# Shaping a Nanobody Against a DUF5076 Protein

The starting design is a 122-residue nanobody, modelled against a DUF5076 domain-containing protein from Xanthomonadaceae. All structures and binding outcomes here are computed, not measured.

Target, possibly one domain of the protein: MKPLVIPPAAQRDESARQLISAWAAEKGLHCTLNIGMWHNSGRDEPASWGILLSDLARHAANALQEEYGLDSGDTLARIRQAFDMELADPTSDTTGAFNHGHS

Starting nanobody: QVQLQESGGGLVQPGGSLTLSCAASGYTSSIFVIGWFRQAPGKENEGVAAIILKFDSTTYADSVKGRFTISRDNAKDTVYLRMNSLKPEDTAIYYCASIGPDRRFSPDWDYWGQGTQVTVSS

Predicted complex (target, then binder):
Amino acid sequence: MKPLVIPPAAQRDESARQLISAWAAEKGLHCTLNIGMWHNSGRDEPASWGILLSDLARHAANALQEEYGLDSGDTLARIRQAFDMELADPTSDTTGAFNHGHS
Amino acid sequence: QVQLQESGGGLVQPGGSLTLSCAASGYTSSIFVIGWFRQAPGKENEGVAAIILKFDSTTYADSVKGRFTISRDNAKDTVYLRMNSLKPEDTAIYYCASIGPDRRFSPDWDYWGQGTQVTVSS
Repeated sequence: MKPLVIPPAAQRDESARQLISAWAAEKGLHCTLNIGMWHNSGRDEPASWGILLSDLARHAANALQEEYGLDSGDTLARIRQAFDMELADPTSDTTGAFNHGHS
Repeated sequence: QVQLQESGGGLVQPGGSLTLSCAASGYTSSIFVIGWFRQAPGKENEGVAAIILKFDSTTYADSVKGRFTISRDNAKDTVYLRMNSLKPEDTAIYYCASIGPDRRFSPDWDYWGQGTQVTVSS
């Protein structure tokens, strides 16, 4: 099983932190999350996860534009719609583990 | 460059109140989060409260919830920490700190003020 490539910026930056590992496995989405990193540094961690998820949506929209020429504004709107609908009425339960950020 | 200046510290009796101010200057349009930290003698630096300026989203340490309120003045680049029901264990040097948008996913804080002393004693 091959994980995705570690981005060059994360390889160069000795202070880089992995935030998410997400896998389609065993009929579900399985995640390891770096929980506590923001909370332990005095930050609003729920809001920080929200900001991260928004950035991921924009990264996906940009990648789809580059790969398939899809309009990024339309793509982002479709991502947001699916996101809201799934939060309101999830198709499946969440599964996985999280990584505690201890200091 | 962002510069932060705390003010409003002082001596107060247990049960009293105090409001700290953090005035930001310089390249303030890039400030994403402002937070308050405190360090008591012999203790590690502790996060107290923070606000994400774009959303007015606030968070507090468990030890101060219900007693402290962080807020800001939109007309000025100033953030406040209103401290009520003060206890001797709140005695510390209080620092404000800020994060720019480029560091929003890092645990590190970019800029720090000089600190203001709060002393709670009978």

Numbering runs sequentially along each chain, not by an antibody scheme. Residues belong to the nanobody unless marked as the target's.

In CDR3, the third binding loop, Ile99 and Trp109 rest against target Arg43, which also hydrogen-bonds to the backbones of Arg104 and Ser106. Arg104 forms a salt bridge with target Asp55, close to the like-charged target Arg58. Phe105 lies against the target's helical Ile51, Leu52 and Asp55, and Pro107 against its Met37. Phe32 (CDR1) and Phe55 (CDR2) touch target Ile51, while Ser57 and Thr59 (CDR2) meet target Asp44.

## 1. Position 109

What does glycine in place of Trp109 do to binding?

Prediction: It weakens binding greatly.

Tryptophan covers target Arg43 and hydrogen-bonds to the backbone of target Ser41. Glycine has no side chain for either job, which may explain why the mutant cannot be placed reliably on the target.

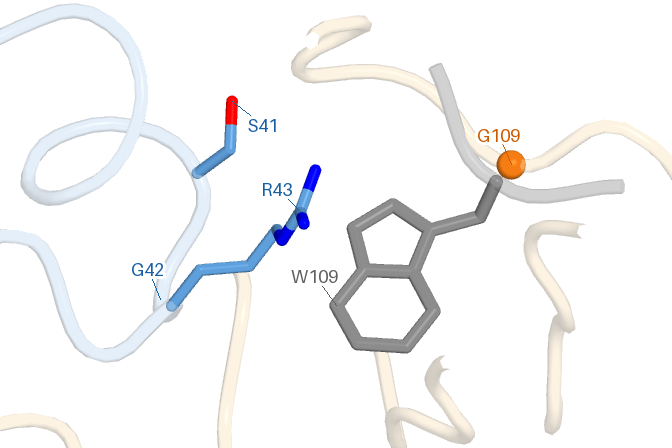
Glycine in place of Trp109, with the old side chain gray, the new residue orange, and target Ser41, Gly42 and Arg43 blue. Throughout, dashed lines are the polar contacts of just the one model drawn; some don't hold up in repeat predictions, and the text doesn't count them.

## 2. Position 105

How does aspartate in place of Phe105 compare with the best design so far?

Prediction: It probably underperforms.

The ring's contacts with target Ile51, Leu52 and Asp55 vanish, although Arg104 now reaches that isoleucine. A negative charge also arrives near target Asp55, so lost packing and repulsion may both contribute.

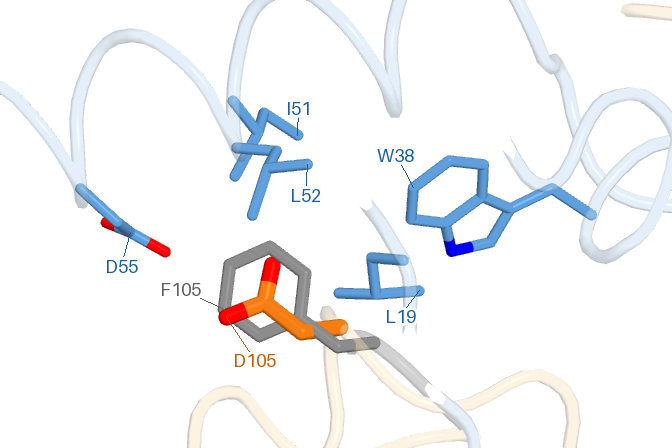
Aspartate in place of Phe105, with target Ile51, Leu52 and Asp55.

## 3. Position 99

With valine in place of Ile99, does the nanobody bind more tightly?

Prediction: Yes, it binds more tightly.

Both side chains lean on target Arg43, so the contacts do not explain the gain. Valine, one carbon smaller, may simply fit better. It is carried forward.

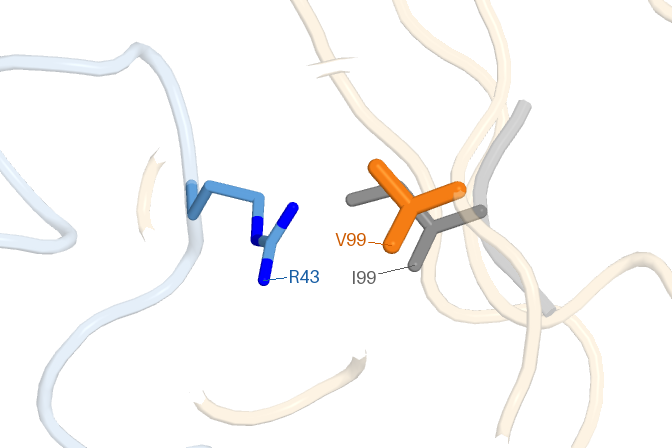
Valine in place of Ile99, beside target Arg43.

## 4. Position 106

Phenylalanine in place of Ser106 makes a better binder: agree or disagree?

Prediction: Agree, it binds better.

The backbone hydrogen bond to target Arg43 survives, and the ring reaches target Ser15, in a loop. Covering this extra surface plausibly helps. Phe106 joins Val99 in the best design so far.

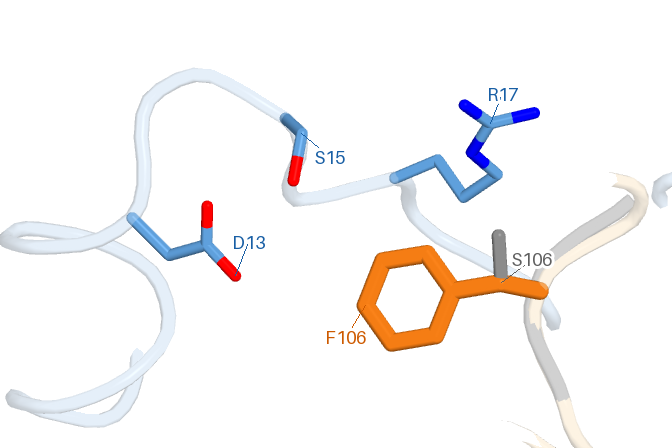
Phenylalanine in place of Ser106, with target Asp13, Ser15 and Arg17.

## 5. Position 32

Does leucine in place of Phe32 compromise recognition of the target?

Prediction: Yes, recognition is compromised.

Phenylalanine touches target Ile51, whereas leucine holds no lasting contact. Phe105 also loses the packing and backbone hydrogen bond it has by now acquired with target Trp38. Being hydrophobic seems insufficient here without the ring's reach.

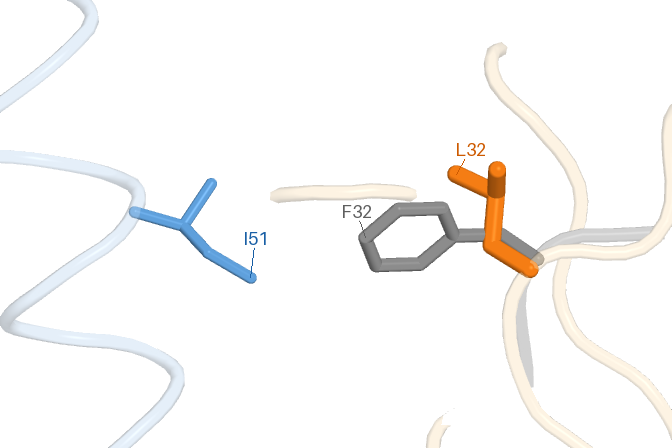
Leucine in place of Phe32, near target Ile51.

## 6. Positions 57, 99, 105 and 107

What happens with alanine in place of Ser57, isoleucine in place of Val99, methionine in place of Phe105 and valine in place of Pro107?

Prediction: Binding weakens sharply.

No dependable binding arrangement emerges. Alanine lacks the hydroxyl that bonds to target Asp44, and the mutant gives up both an aromatic ring and a loop-stiffening proline. Blame cannot be pinned on one mutation.

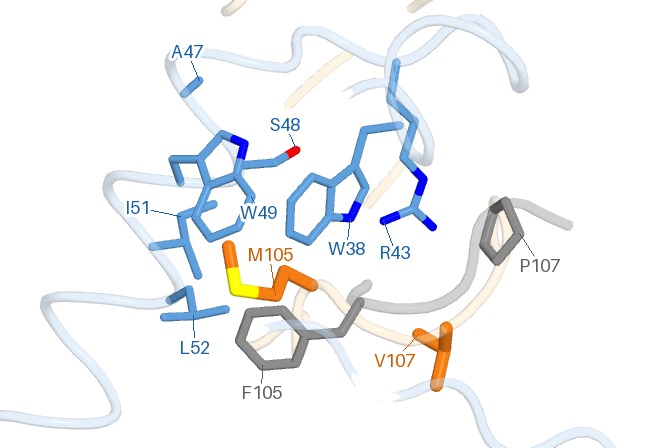
Methionine in place of Phe105 and valine in place of Pro107, with target Trp38, Arg43, Ile51 and Leu52.

## 7. Position 109

How does proline in place of Trp109 measure up to the best design so far?

Prediction: It probably falls far short.

Proline makes no stable target contact. Val99 also loses target Arg43, and Pro107 its backbone hydrogen bond to target Ser41. Like glycine, proline lacks tryptophan's broad face and hydrogen-bond donor, suggesting that these anchor the loop.

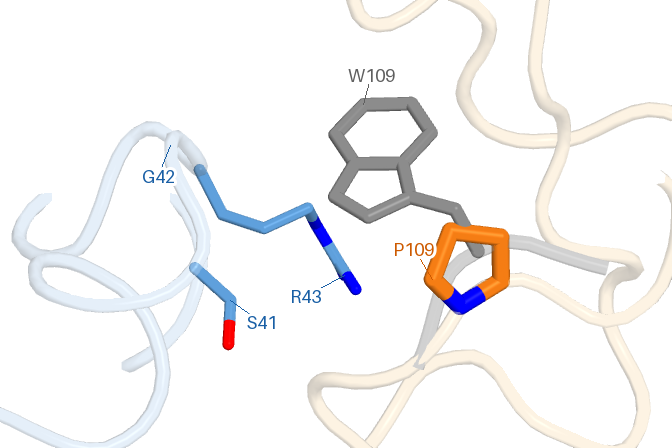
Proline in place of Trp109, with target Ser41, Gly42 and Arg43.

## 8. Positions 32, 59, 103 and 105

Is binding tighter with histidine in place of Phe32, glycine in place of Thr59, serine in place of Arg103 and isoleucine in place of Phe105?

Prediction: No; binding is much weaker.

The mutant's placement is uncertain. Both replaced phenylalanines contacted target Ile51, Thr59 met target Arg43 and Asp44, and Arg103 only grazed the target. Disturbing several supports together may be too much.

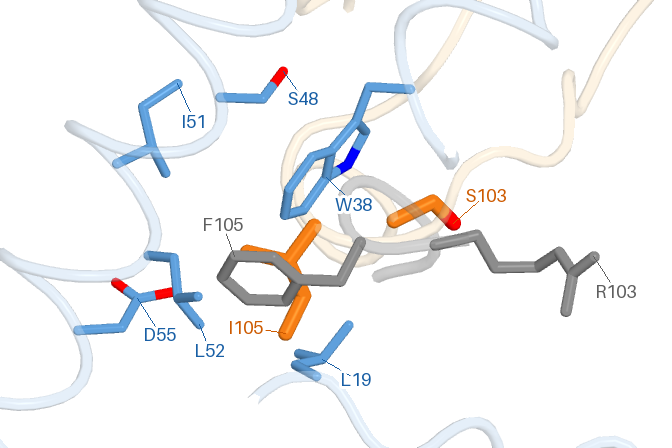
Isoleucine in place of Phe105 and serine in place of Arg103, with target Trp38, Ile51, Leu52 and Asp55.

## 9. Position 58

Glutamine in place of Thr58 improves the binder: agree or disagree?

Prediction: Disagree; it's about equal.

Either residue only brushes target Asp44, so the longer polar side chain apparently finds nothing new to hold. Threonine stays.

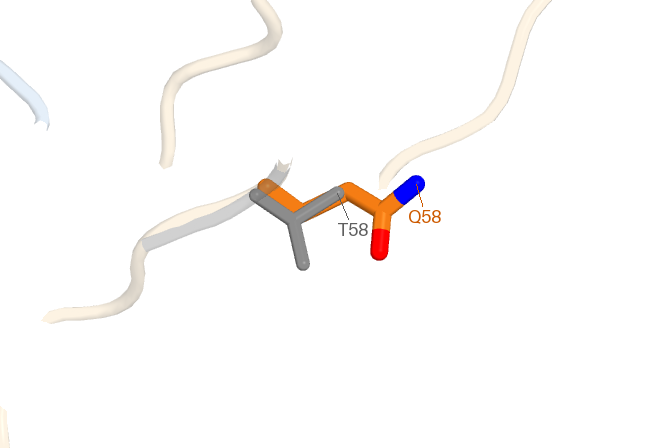
Glutamine in place of Thr58, with no target residue close enough to draw.

## 10. Positions 50, 57, 104 and 105

Does recognition suffer with glycine in place of Ala50, tyrosine in place of Ser57, serine in place of Arg104 and valine in place of Phe105?

Prediction: Yes, severely.

Position 104 keeps its backbone bond to target Arg43 but loses the salt bridge to target Asp55. Valine's packing shrinks to target Leu52, and tyrosine trades the hydrogen bond with target Asp44 for contact with target Ala47. Glycine loses a faint touch on target Gly42, and Phe106 leaves target Ser15. These losses probably add up.

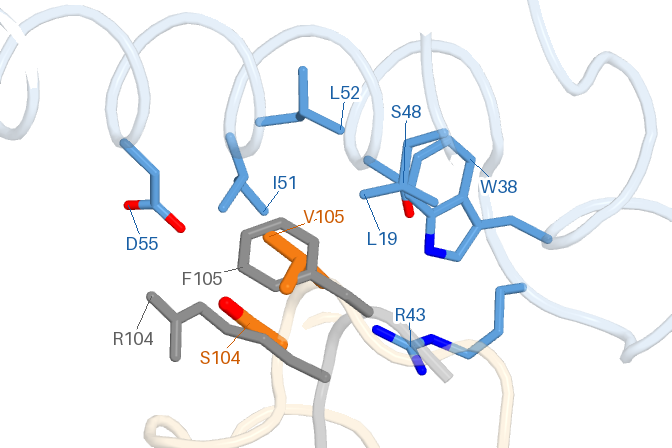
Valine in place of Phe105 and serine in place of Arg104, with target Arg43, Leu52 and Asp55.

## 11. Positions 50, 57, 105 and 106

What is the effect of phenylalanine in place of Ala50, glycine in place of Ser57, tryptophan in place of Phe105 and isoleucine in place of Phe106?

Prediction: Binding becomes far weaker.

The modelled complex is too uncertain to read contacts from. Larger side chains at 50 and 105 could crowd the interface, and glycine cannot supply serine's hydroxyl, but neither cause is isolated.

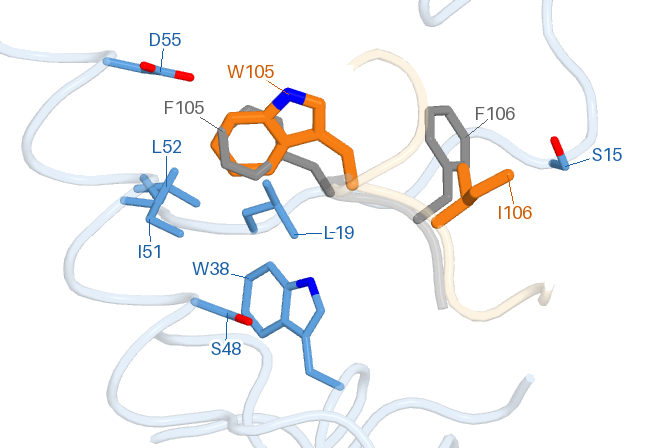
Tryptophan in place of Phe105 and isoleucine in place of Phe106, with target Ser15, Trp38 and Ile51.

## 12. Positions 55, 57, 105 and 106

How does a mutant with tyrosine in place of both Phe55 and Phe105, valine in place of Ser57 and methionine in place of Phe106 compare with the best design so far?

Prediction: It probably does much worse.

It finds no convincing seat on the target. The tyrosines add polar hydroxyls to rings that lay against hydrophobic target Ile51, while valine removes the hydroxyl serving target Asp44. Any of the mutations could contribute.

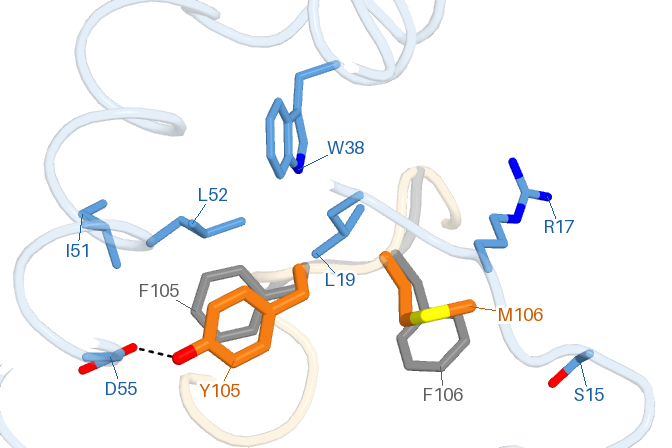
Tyrosine in place of Phe105 and methionine in place of Phe106, with target Ser15, Ile51 and Asp55.

## 13. Position 106

Does aspartate in place of Phe106 tighten binding?

Prediction: No; binding is weaker.

The backbone still bonds to target Arg43, but contact with target Ser15 disappears. Like serine, aspartate seems too small to cover that surface.

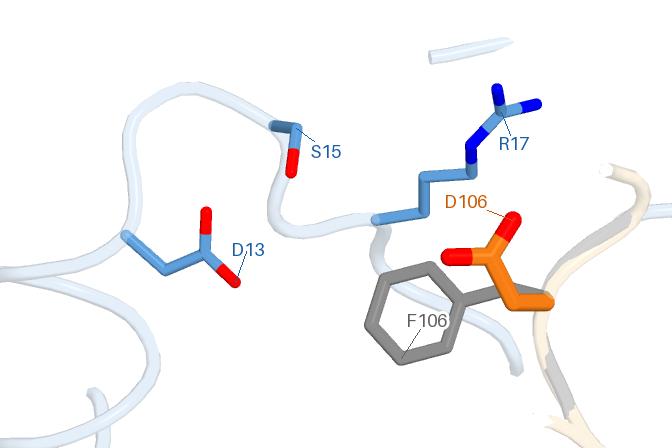
Aspartate in place of Phe106, with target Asp13, Ser15 and Arg17.

## 14. Position 107

Alanine in place of Pro107 gives a better binder: agree or disagree?

Prediction: Disagree; it binds worse.

Alanine retains the contact with target Met37 and the backbone bond to target Ser41, but loses proline's contact with target Arg17. A more flexible loop may add to the cost.

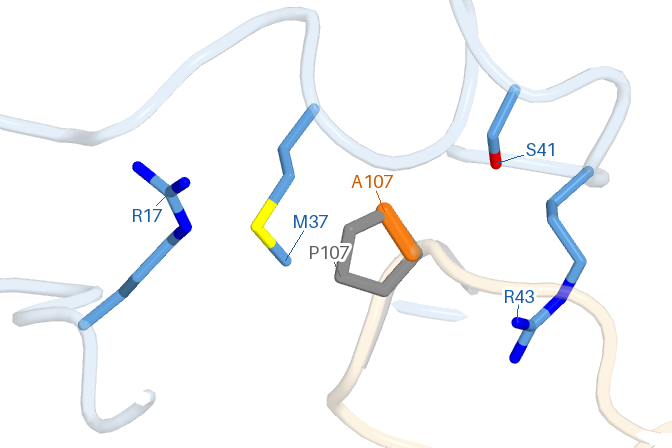
Alanine in place of Pro107, with target Arg17, Met37 and Ser41.

## 15. Positions 99, 102, 105 and 108

Is recognition compromised by isoleucine in place of Val99, glycine in place of Asp102, tyrosine in place of Phe105 and glutamate in place of Asp108?

Prediction: Yes, it suffers.

Glutamate gains a salt bridge to target Arg17. Tyrosine hydrogen-bonds to target Asp55 and reaches target Leu19, but leaves target Trp38 and Ile51, and Phe106 loses target Ser15. Position 99 still meets target Arg43, while 102 has no steady contact either way. The new polar bonds apparently do not offset the other changes.

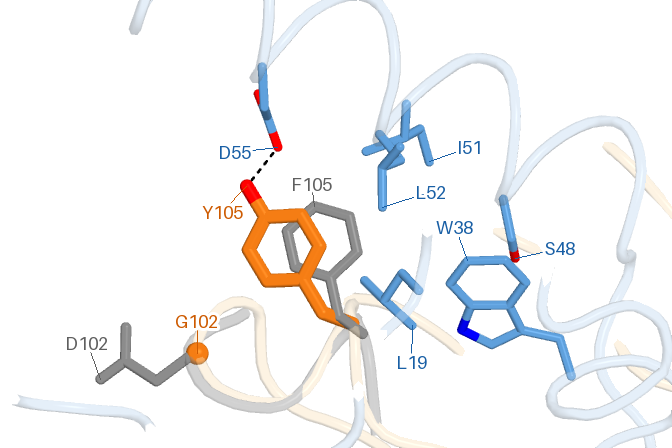
Tyrosine in place of Phe105 and glycine in place of Asp102, with target Leu19, Leu52 and Asp55.

## 16. Position 58

What does valine in place of Thr58 do to binding?

Prediction: Nothing notable; binding holds steady.

Valine skims target Asp44, as threonine and glutamine do, suggesting a tolerant position at the interface's edge. Threonine stays.

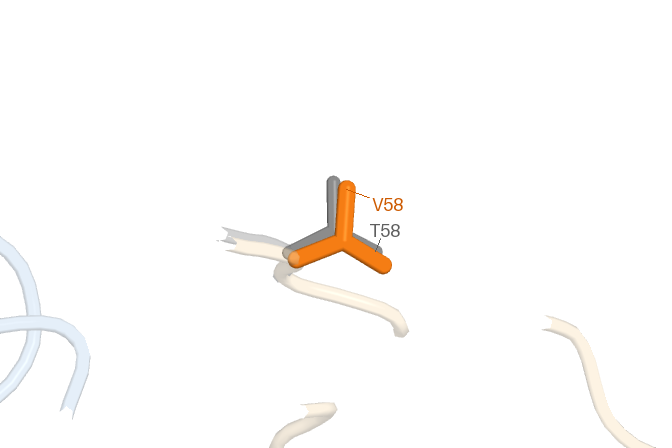
Valine in place of Thr58, with no target residue near enough to show.

## 17. Positions 33, 34, 101 and 108

How does a mutant with threonine in place of Val33, valine in place of Ile34, leucine in place of Pro101 and glutamate in place of Asp108 fare against the best design so far?

Prediction: It probably outperforms it.

Aspartate only grazed target Arg43, but the longer glutamate forms a salt bridge with target Arg17, which Phe106 now touches too. Position 33 stays against target Arg43, while 34 and 101 still lack steady contacts. Thr59 loses target Arg43, Phe105 its packing with target Trp38, and Pro107 its bond to target Ser41.

The salt bridge may help, but it also appeared in mutant 15 and is never tested alone. All four mutations are carried forward.

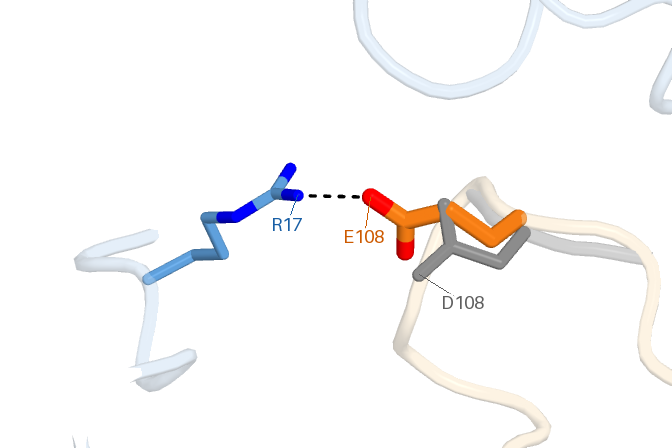
Glutamate in place of Asp108, beside target Arg17.

## 18. Position 106

With serine in place of Phe106, does the nanobody now bind more tightly?

Prediction: No; it binds less tightly.

Serine keeps the backbone bond to target Arg43 but gives up target Ser15 and Arg17. Phe105 regains packing with target Trp38 and Pro107 its bond to target Ser41, apparently without making up for the ring.

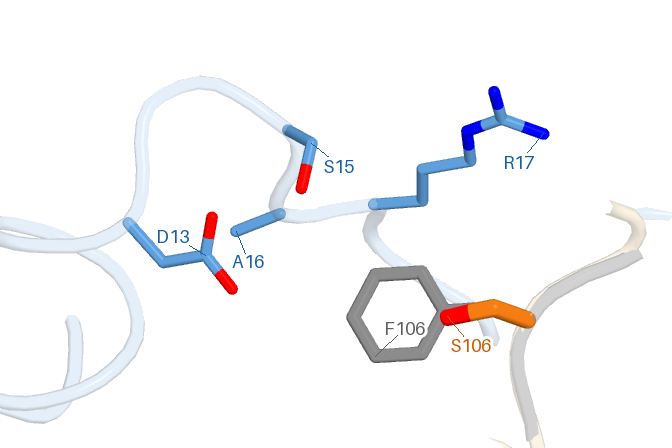
Serine in place of Phe106, with target Ser15, Ala16 and Arg17.

## 19. Position 99

Isoleucine in place of Val99 improves on the best design so far: agree or disagree?

Prediction: Disagree; it binds worse.

Both residues meet target Arg43, and Pro107 even recovers its bond to target Ser41. The contacts again leave the preference for valine unexplained.

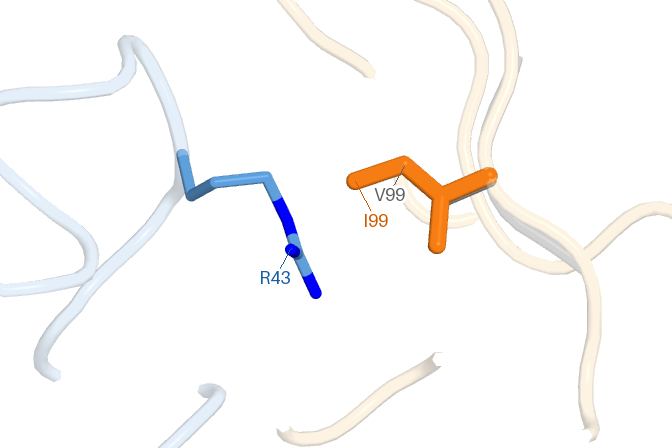
Isoleucine in place of Val99, beside target Arg43.

## The best design

Mutant 17 is the overall best, carrying Thr33, Val34, Val99, Leu101, Phe106 and Glu108. It is predicted to bind far better than the start, with a confidently modelled interface.

Final nanobody: QVQLQESGGGLVQPGGSLTLSCAASGYTSSIFTVGWFRQAPGKENEGVAAIILKFDSTTYADSVKGRFTISRDNAKDTVYLRMNSLKPEDTAIYYCASVGLDRRFFPEWDYWGQGTQVTVSS

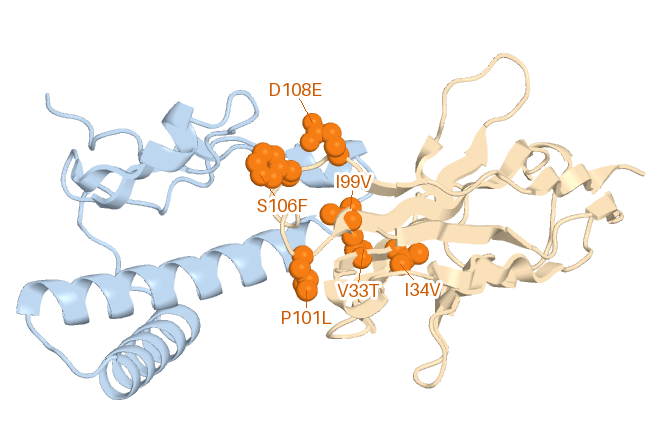
The final complex, with the target pale blue, the nanobody pale orange and side chains that differ from the start as orange spheres.

## What this target wants

The predictions favor surrounding target Arg43 with tryptophan at 109, valine at 99 and backbone hydrogen bonds from 104 and 106. They favor phenylalanine at 32 and 105 against the helix bearing target Ile51, phenylalanine at 106 over target Ser15 and Arg17, and proline at 107 beside target Arg17 and Met37.

Less certain, because they are changed only in groups, are Phe55 on target Ile51, Ser57 and Thr59 at target Asp44, and the salt bridges from Arg104 to target Asp55 and Glu108 to target Arg17. Position 58 appears tolerant.

The predictions argue against glycine or proline at 109, a negative charge at 105, small polar residues at 106, leucine at 32, alanine at 107 and isoleucine at 99. Every group of mutations that replaces Phe105 also lowers predicted binding.